# Variants of a minibinder against Armadillo repeat-containing protein 7

The target is human Armadillo repeat-containing protein 7. The site is a largely helical surface that mixes exposed hydrophobic side chains with polar and charged ones. All structures and outcomes described here come from computation, not measurement.

Target sequence: MAQKPKVDPHVGRLGYLQALVTEFQETQSQDAKEQVLANLANFAYDPSNYEYLRQLQVLDLFLDSLSEENETLVEFAIGGLCNLCPDRANKEHILHAGGVPLIINCLSSPNEETVLSAITTLMHLSPPGRSFLPELTATPVVQCMLRFSLSASARLRNLAQIFLEDFCSPRQVAEARSRQAHSALGIPLPRSVAPRQR

Starting minibinder, 80 residues: MSRYEKYKNEAMGFFARLIKRLASQFPNPETDEERFDALLLEVLEEKRDEIEDGDSLAEVLAKIHQRLPELRKEIERELA

A model of the two together, with the target as the first chain:
């Protein structure tokens, strides 16, 4: 079955997205890079664009951008990955490309939007009820979620609590709590907030 | 807060960021955002029992993602 006619001679969707990718790769302007990456991340919301974005290797462009010093590029890259990762083919690419350590590193970001997008992306990569990718719920990740679950930010607190409840086993959580308390070296537990599970 | 209320809050926040980023693709971004939010709430209410019965947030978000083209067409139809 032939697809709909896809190209007018001025610009098709694929041609427009190609021009964005080319500009991102060629520009020296950080402002231009930020605008282009935001636009690419926005197109990633709509599943009808997934095939175009795969064809143009935008997943790799986002993954590469997670290591940028410019935090705005990191935020837009993880947001784009978060938009793409519900698709099975995109998930598999992220996993094969070594994306998991890069996404986990985003949990250390001072930018709350980056952390929220990273948590959501990890949730999509974690199959419910199975742990065939143990790095997604490894002790350091669970320890991050335990700290986030005590955050003053309601969004971060709520999302981390969902991660702990839905994607972590009680054993994983207990192990992470035990290691955190043991290695504290005199650091007090988070303010007056008791762990949810007491 | 119930499991449904937690999931509703997270799904609304997640897709609000998506709609804001897409505002340039709608003729009336503020009105379209409000209409999208209303449709999203309807989808979430349809999923209330599944959420309370144990669906994960990732499963709920994925189901909403599958509905996005349908919701977008509904908004476009109302604006035609």
């Amino acid at each position: 079955m032939a697809q709909k006619p896809k190209v007018d001679p001025h610009v098709g969707r694929l041609g427009y997205l190609q021009a964005l990718v080319t500009e991102f790769q060629e520009t020296q302007s950080q402002d231009a890079k930020e605008q282009v990456l935001a636009n690419l991340a926005n197109f990633a919301y709509d599943p009808s664009n997934y095939e175009y974005l795969r064809q143009l290797q935008v997943l790799d462009l986002f993954l590469d951008s997670l290591s940028e010093e410019n935090e705005t590029l990191v935020e837009f890259a993880i947001g784009g990955l978060c938009n793409l990762c519900p698709d099975r083919a995109n998930k598999e690419h992220i996993l094969h490309a070594g994306g998991v350590p890069l996404i986990i590193n985003c949990l250390s970001s001072p930018n709350e939007e980056t952390v929220l997008s990273a948590i959501t992306t990890l949730m999509h990569l974690s199959p419910p009820g199975r742990s065939f990718l143990p790095e997604l719920t490894a002790t350091p990740v669970v320890q991050c979620m335990l700290r986030f679950s005590l955050s003053a930010s309601a969004r971060l607190r709520n999302l981390a609590q969902i991660f702990l409840e839905d994607f972590c086993s009680p054993r994983q959580v207990a192990e992470a709590r035990s290691r955190q308390a043991h290695s504290a070296l005199g650091i007090p537990l988070p303010r007056s907030v008791a762990p949810r599970q007491r | 807060m119930s499991r449904y209320e937690k999931y509703k809050n997270e799904a609304m926040g997640f897709f609000a960021r998506l709609i804001k980023r897409l505002a340039s693709q709608f003729p009336n971004p503020e009105t379209d955002e409000e209409r999208f939010d209303a449709l999203l709430l309807e989808v979430l209410e349809e999923k209330r029992d599944e959420i309370e019965d144990g669906d994960s947030l990732a499963e709920v978000l994925a189901k909403i993602h599958q509905r996005l083209p349908e919701l977008r067409k509904e908004i476009e139809r109302e604006l035609a």

In the starting model, binder helix 1 runs from target Glu165 and Asp166, past Ile162 and Thr120, to Asn42 and Tyr45. Binder helix 3 lies against target Met123, His124 and Pro86 and also reaches Tyr45. Each mutant carries replacements in the binder and is compared with the reference, the best design up to that point.

## 1. Arg21 to Ile

Replacing Arg21 with Ile leaves the prediction essentially unchanged. Both side chains rest against target Asn42 from helix 1, and Ile also reaches target Lys4, so this contact appears not to need a positive charge. The starting design remains the reference.

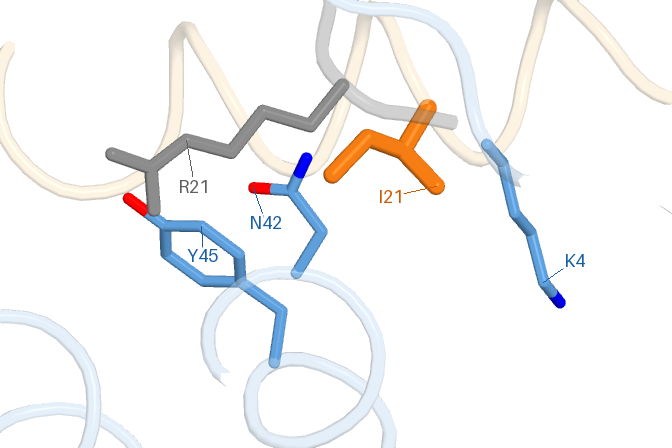
Arg21 to Ile near target Lys4, Asn42 and Tyr45, with the old binder overlaid on the new pose (old side chain gray, new orange, target residues blue). Each close-up shows one of several predicted models, with close polar atoms joined by dashes; some don't hold up in repeat predictions, and the text doesn't count them.

## 2. Arg17 to Lys and Pro69 to Ala

Arg17 to Lys with Pro69 to Ala gives a large predicted gain. In helix 1, the salt bridge from position 17 moves from target Glu113 to Glu75. In helix 3, Ala69 meets target Asp46, whereas Pro had no stable contact. Removing a proline may also regularize the helix, but the two contributions cannot be separated. Both replacements are carried forward.

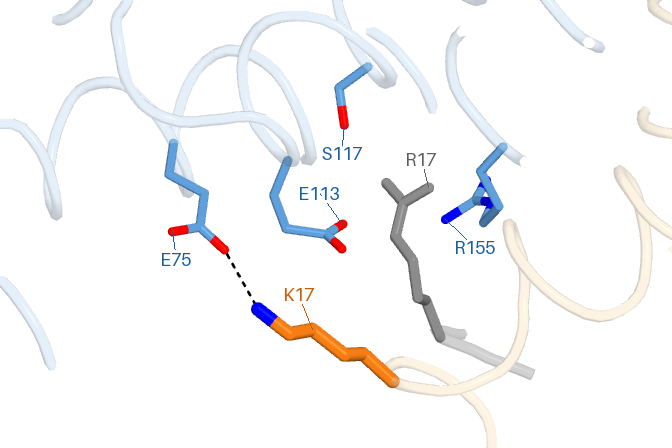
Arg17 to Lys, with target Glu75, Glu113, Ser117 and Arg155.

## 3. Phe14 to Arg

The Phe14 to Arg mutant scores above the reference and takes its place. This helix 1 position stays against target Thr120 but leaves Cys82. Elsewhere, binder Arg3 gains a salt bridge to target Glu165 and binder Lys6 a hydrogen bond to target Gln161, while binder Tyr7 loses its bond to target Asp166. A flexible, polar-tipped side chain may suit this partly polar patch better than a ring.

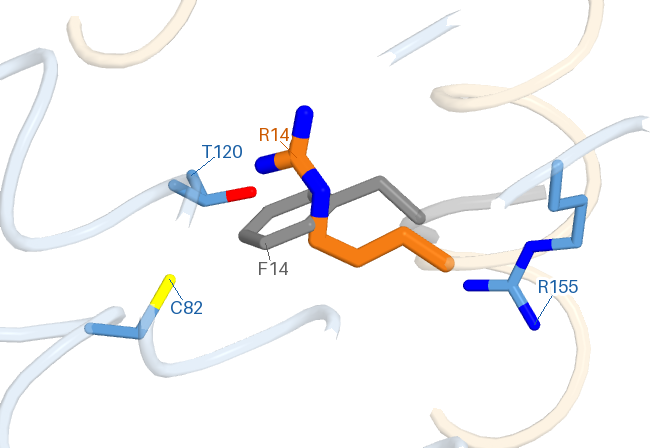
Phe14 to Arg, with target Cys82, Thr120 and Arg155.

## 4. Arg3 to Asn and Gly54 to Leu

Together, Arg3 to Asn and Gly54 to Leu score level with the reference. Helix 1 loses the salt bridges from position 3 to target Glu165 and Asp166, while Leu54 in the binder loop settles against target Met123 and Phe167. New hydrophobic contact may offset lost charge pairing, although the pose also shifts. Neither replacement is kept.

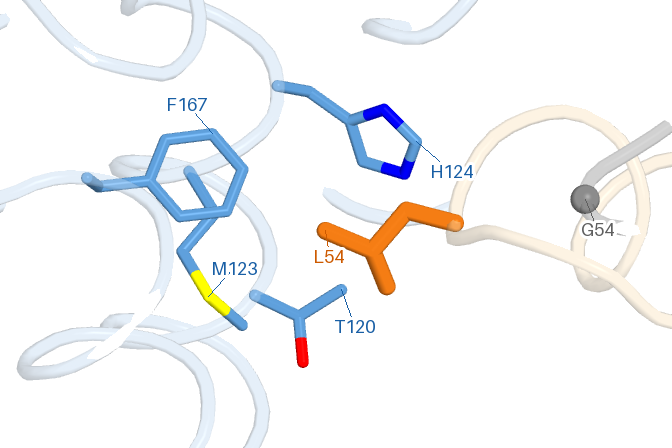
Gly54 to Leu near target Thr120, Met123, His124 and Phe167, with the old binder overlaid on the new pose.

## 5. Gly13 to Asp, Leu57 to Tyr and Ala58 to Ser

Combining Gly13 to Asp, Leu57 to Tyr and Ala58 to Ser causes a large predicted loss. In the reference, Gly13 of helix 1 grazes target Arg155, while in helix 3 Ala58 and the Leu57 backbone engage target His124. The mutant cannot be placed reliably on the target, so its contacts offer no explanation. It is set aside.

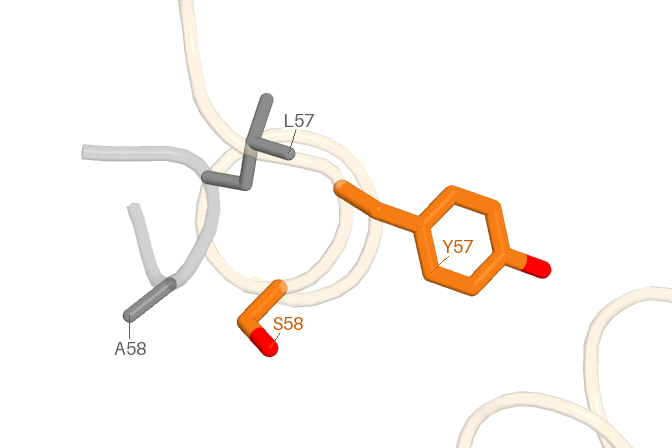
Leu57 to Tyr and Ala58 to Ser, with the old binder overlaid on the new pose.

## 6. Ala58 to Leu

Ala58 to Leu alone scores far below the reference. Ala sits against target His124, and with Leu no dependable binding pose emerges. There is probably too little room for Leu where helix 3 meets the target. Ala58 stays.

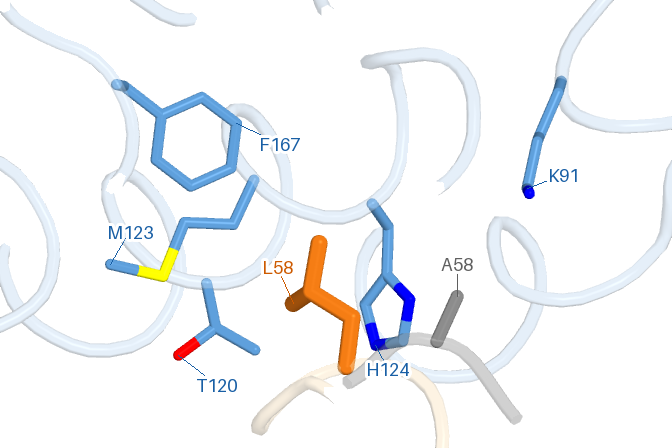
Ala58 to Leu, with target Lys91, Thr120, Met123, His124 and Phe167.

## 7. Arg21 to Asn and Leu79 to Phe

Arg21 to Asn with Leu79 to Phe brings no clear predicted change. The shorter Asn21 only brushes target Asn42, and position 79 in helix 3 has no lasting contact with either side chain. Close packing at position 21 thus seems dispensable here. The reference stands.

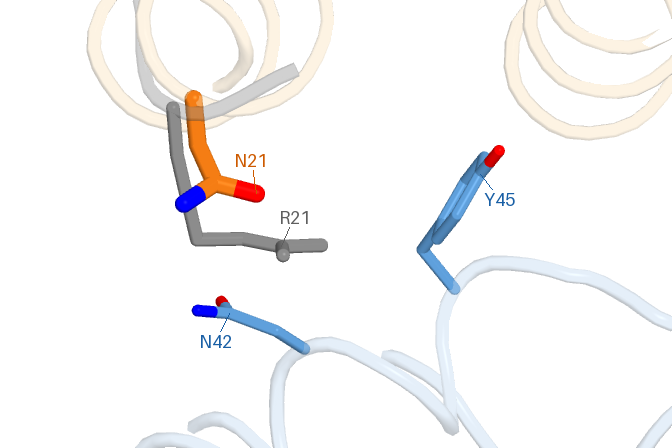
Arg21 to Asn, with target Asn42 and Tyr45.

## 8. Tyr7 to Met and Glu76 to Asp

Tyr7 to Met and Glu76 to Asp produce a slight predicted loss. Met7 in helix 1 keeps the contact with target Ile162. In helix 3, Asp76 meets target Pro5, whereas Glu skimmed target Lys6. Binder Lys6 also lets go of target Gln161, which may contribute, but neither replacement is isolated. Both are dropped.

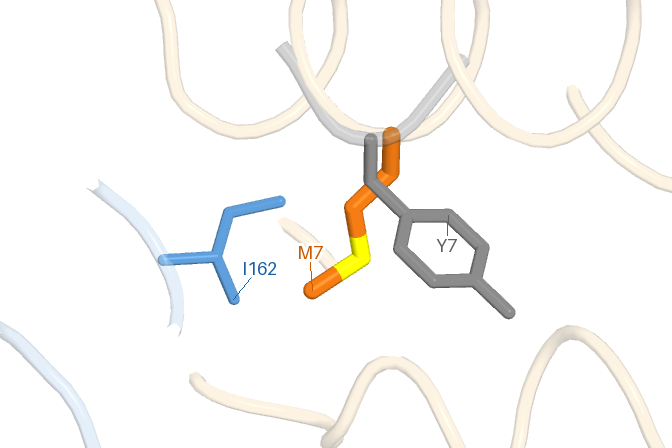
Tyr7 to Met, with target Ile162.

## 9. Pro27 to Gly, Ala58 to Val and Ala69 to Ser

The mutant with Pro27 to Gly, Ala58 to Val and Ala69 to Ser roughly ties the reference. The loop backbone at Gly27 hydrogen-bonds to target Lys4, and Val58 touches target Pro86 as well as His124. Ser69 exchanges packing against target Tyr45 and Asp46 for a hydrogen bond to Asp46. These contacts yield no net predicted benefit, and the reference is retained.

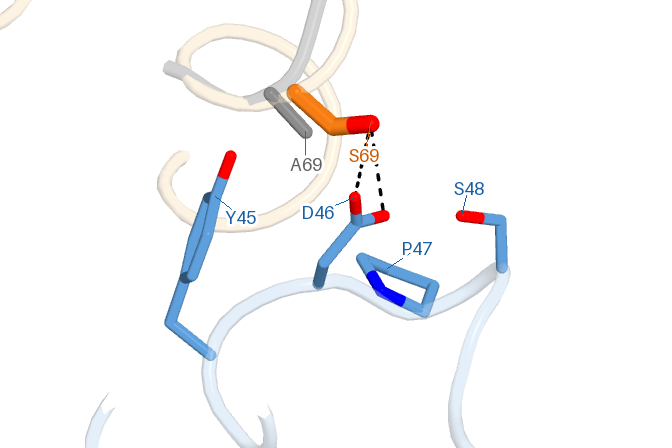
Ala69 to Ser, with target Tyr45, Asp46, Pro47 and Ser48.

## 10. Lys63 to Glu, His65 to Gln and Gln66 to Lys

Lys63 to Glu, His65 to Gln and Gln66 to Lys, all in helix 3, deliver a predicted gain. Like His, Gln65 hydrogen-bonds to target Tyr50 and the backbones of target Tyr45 and Asn83, but it gives up packing against Pro47 and Asn83. Position 63 still has no stable contact, and position 66 only grazes target Pro47.

Binder Arg14 now touches target Cys82 and hydrogen-bonds to Asn83. The more flexible Gln may ease this shared polar network, though the altered charges could also matter. This mutant becomes the reference.

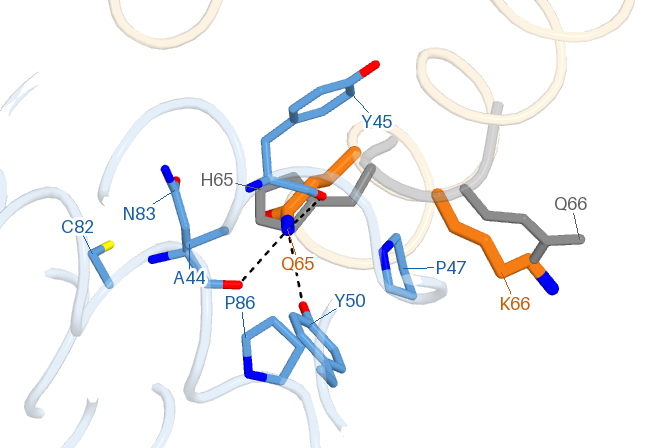
His65 to Gln and Gln66 to Lys, with target residues including Tyr45, Pro47, Tyr50 and Asn83.

## 11. Ala58 to Val

On its own, Ala58 to Val is predicted to be neutral. Val lies against target Met123 and His124 just as Ala does in the current reference. Given mutant 6, the position seems to accept a compact branched side chain but not the longer Leu. Ala58 is kept.

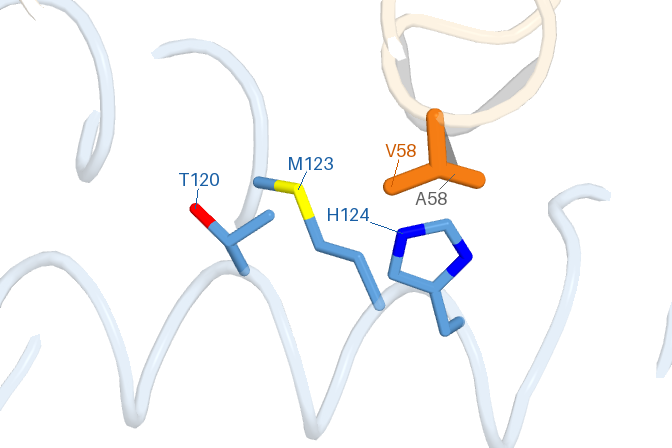
Ala58 to Val, with target Thr120, Met123 and His124.

## 12. Glu10 to Tyr and Gly13 to Trp

Glu10 to Tyr and Gly13 to Trp, both in helix 1, score on a par with the reference. Tyr10 trades a salt bridge with target Arg155 for packing against it, and hydrogen-bonds to target Thr120 and the Leu116 backbone. Trp13 covers target Glu113, Leu116 and Arg155, but lacks the backbone hydrogen bond Gly made to Arg155. Gains and losses may cancel, and neither replacement is adopted.

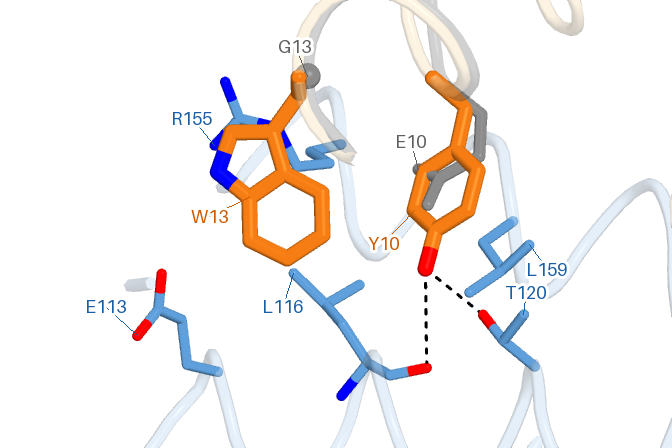
Glu10 to Tyr and Gly13 to Trp, with target Glu113, Leu116, Thr120, Arg155 and Leu159.

## 13. Gln65 to His and Arg72 to Val

With Gln65 to His and Arg72 to Val, the design scores below the reference. His65 recovers its packing against target Pro47 and Asn83, while position 72, further along helix 3, makes only glancing contact with target Tyr45 before and after. The result fits a preference for Gln65, as does mutant 10, but neither isolates it. The reference is unchanged.

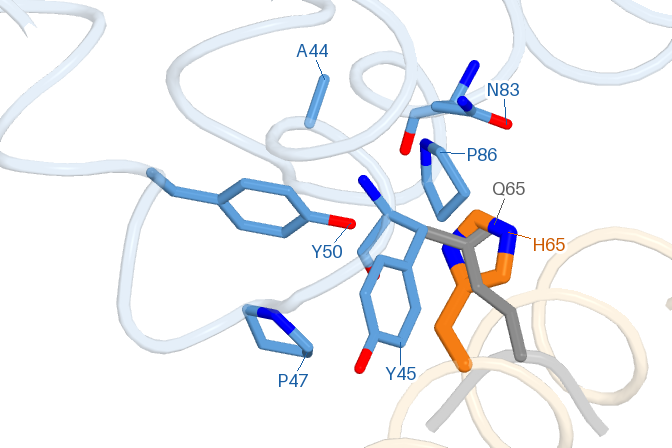
Gln65 to His, with target Ala44, Tyr45, Pro47, Tyr50, Asn83 and Pro86.

## 14. Ser56 to Asp and Ala62 to Gln

Ser56 to Asp plus Ala62 to Gln leads to a predicted loss. Loop position 56 stays against target Pro128, and Gln62 in helix 3 keeps its contact with target Pro86 while adding a hydrogen bond to that residue's backbone. Binder Arg14 moves from target Cys82 and Asn83 toward Leu116 and Thr120. That rearrangement may be costly, but the contacts do not settle the cause. The mutant is discarded.

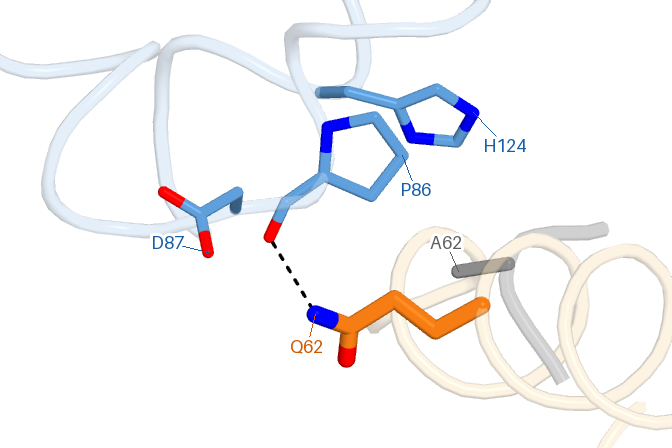
Ala62 to Gln, with target Pro86, Asp87 and His124.

## 15. Glu10 to Val, Met12 to Gln and Arg21 to Phe

Glu10 to Val, Met12 to Gln and Arg21 to Phe, all in helix 1, give a slight predicted gain. Val10 loses the salt bridge to target Arg155 but rests against Asn158 as well as Leu159. Phe21 stays against target Asn42 without the hydrogen bond Arg made to its backbone, and position 12 has no stable contact either way. Binder Asn9 gains contacts with target Ala154, Arg155 and Asn158, suggesting a closer local fit, though no single replacement can be credited. All three are kept.

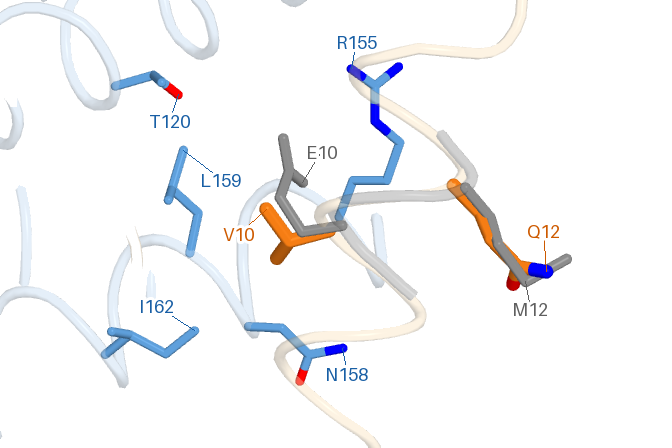
Glu10 to Val and Met12 to Gln, with target Thr120, Arg155, Asn158, Leu159 and Ile162.

## Final design and target preferences

Mutant 15, which includes the replacements of mutants 2, 3 and 10, is the best overall. It scores far above the starting design, and its interface is predicted with confidence.

Final sequence: MSRYEKYKNVAQGRFAKLIKFLASQFPNPETDEERFDALLLEVLEEKRDEIEDGDSLAEVLAEIQKRLAELRKEIERELA

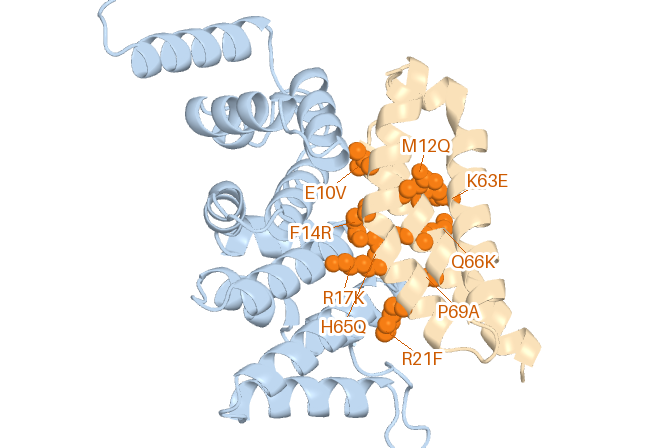
The final complex, with the target pale blue, the binder pale orange and side chains that differ from the start as orange spheres.

On binder helix 1, the predictions favor basic residues at positions 3 and 6 facing the acidic patch at target Glu165 and Asp166, and nonpolar surface at positions 7 and 10 against target Ile162 and Leu159. Arg is preferred to Phe at position 14, near target Cys82 and Asn83, the only gain traced to a single replacement. Binder Leu18 and Leu22 cover target Tyr45, while position 21 tolerates varied chemistry.

On binder helix 3, the favored pattern is Leu57 against target Met123 and Ile162, small side chains at positions 58, 62 and 69, and Gln65 hydrogen-bonding to target Tyr50 and the nearby backbone. Binder Lys73 pairs with target Asp46, and the support for binder Ala69 is shared with Lys17. The predictions argue most directly against Leu at position 58, and also disfavor Asp13 with Tyr57 and Ser58, His65 with Val72, and Asp56 with Gln62.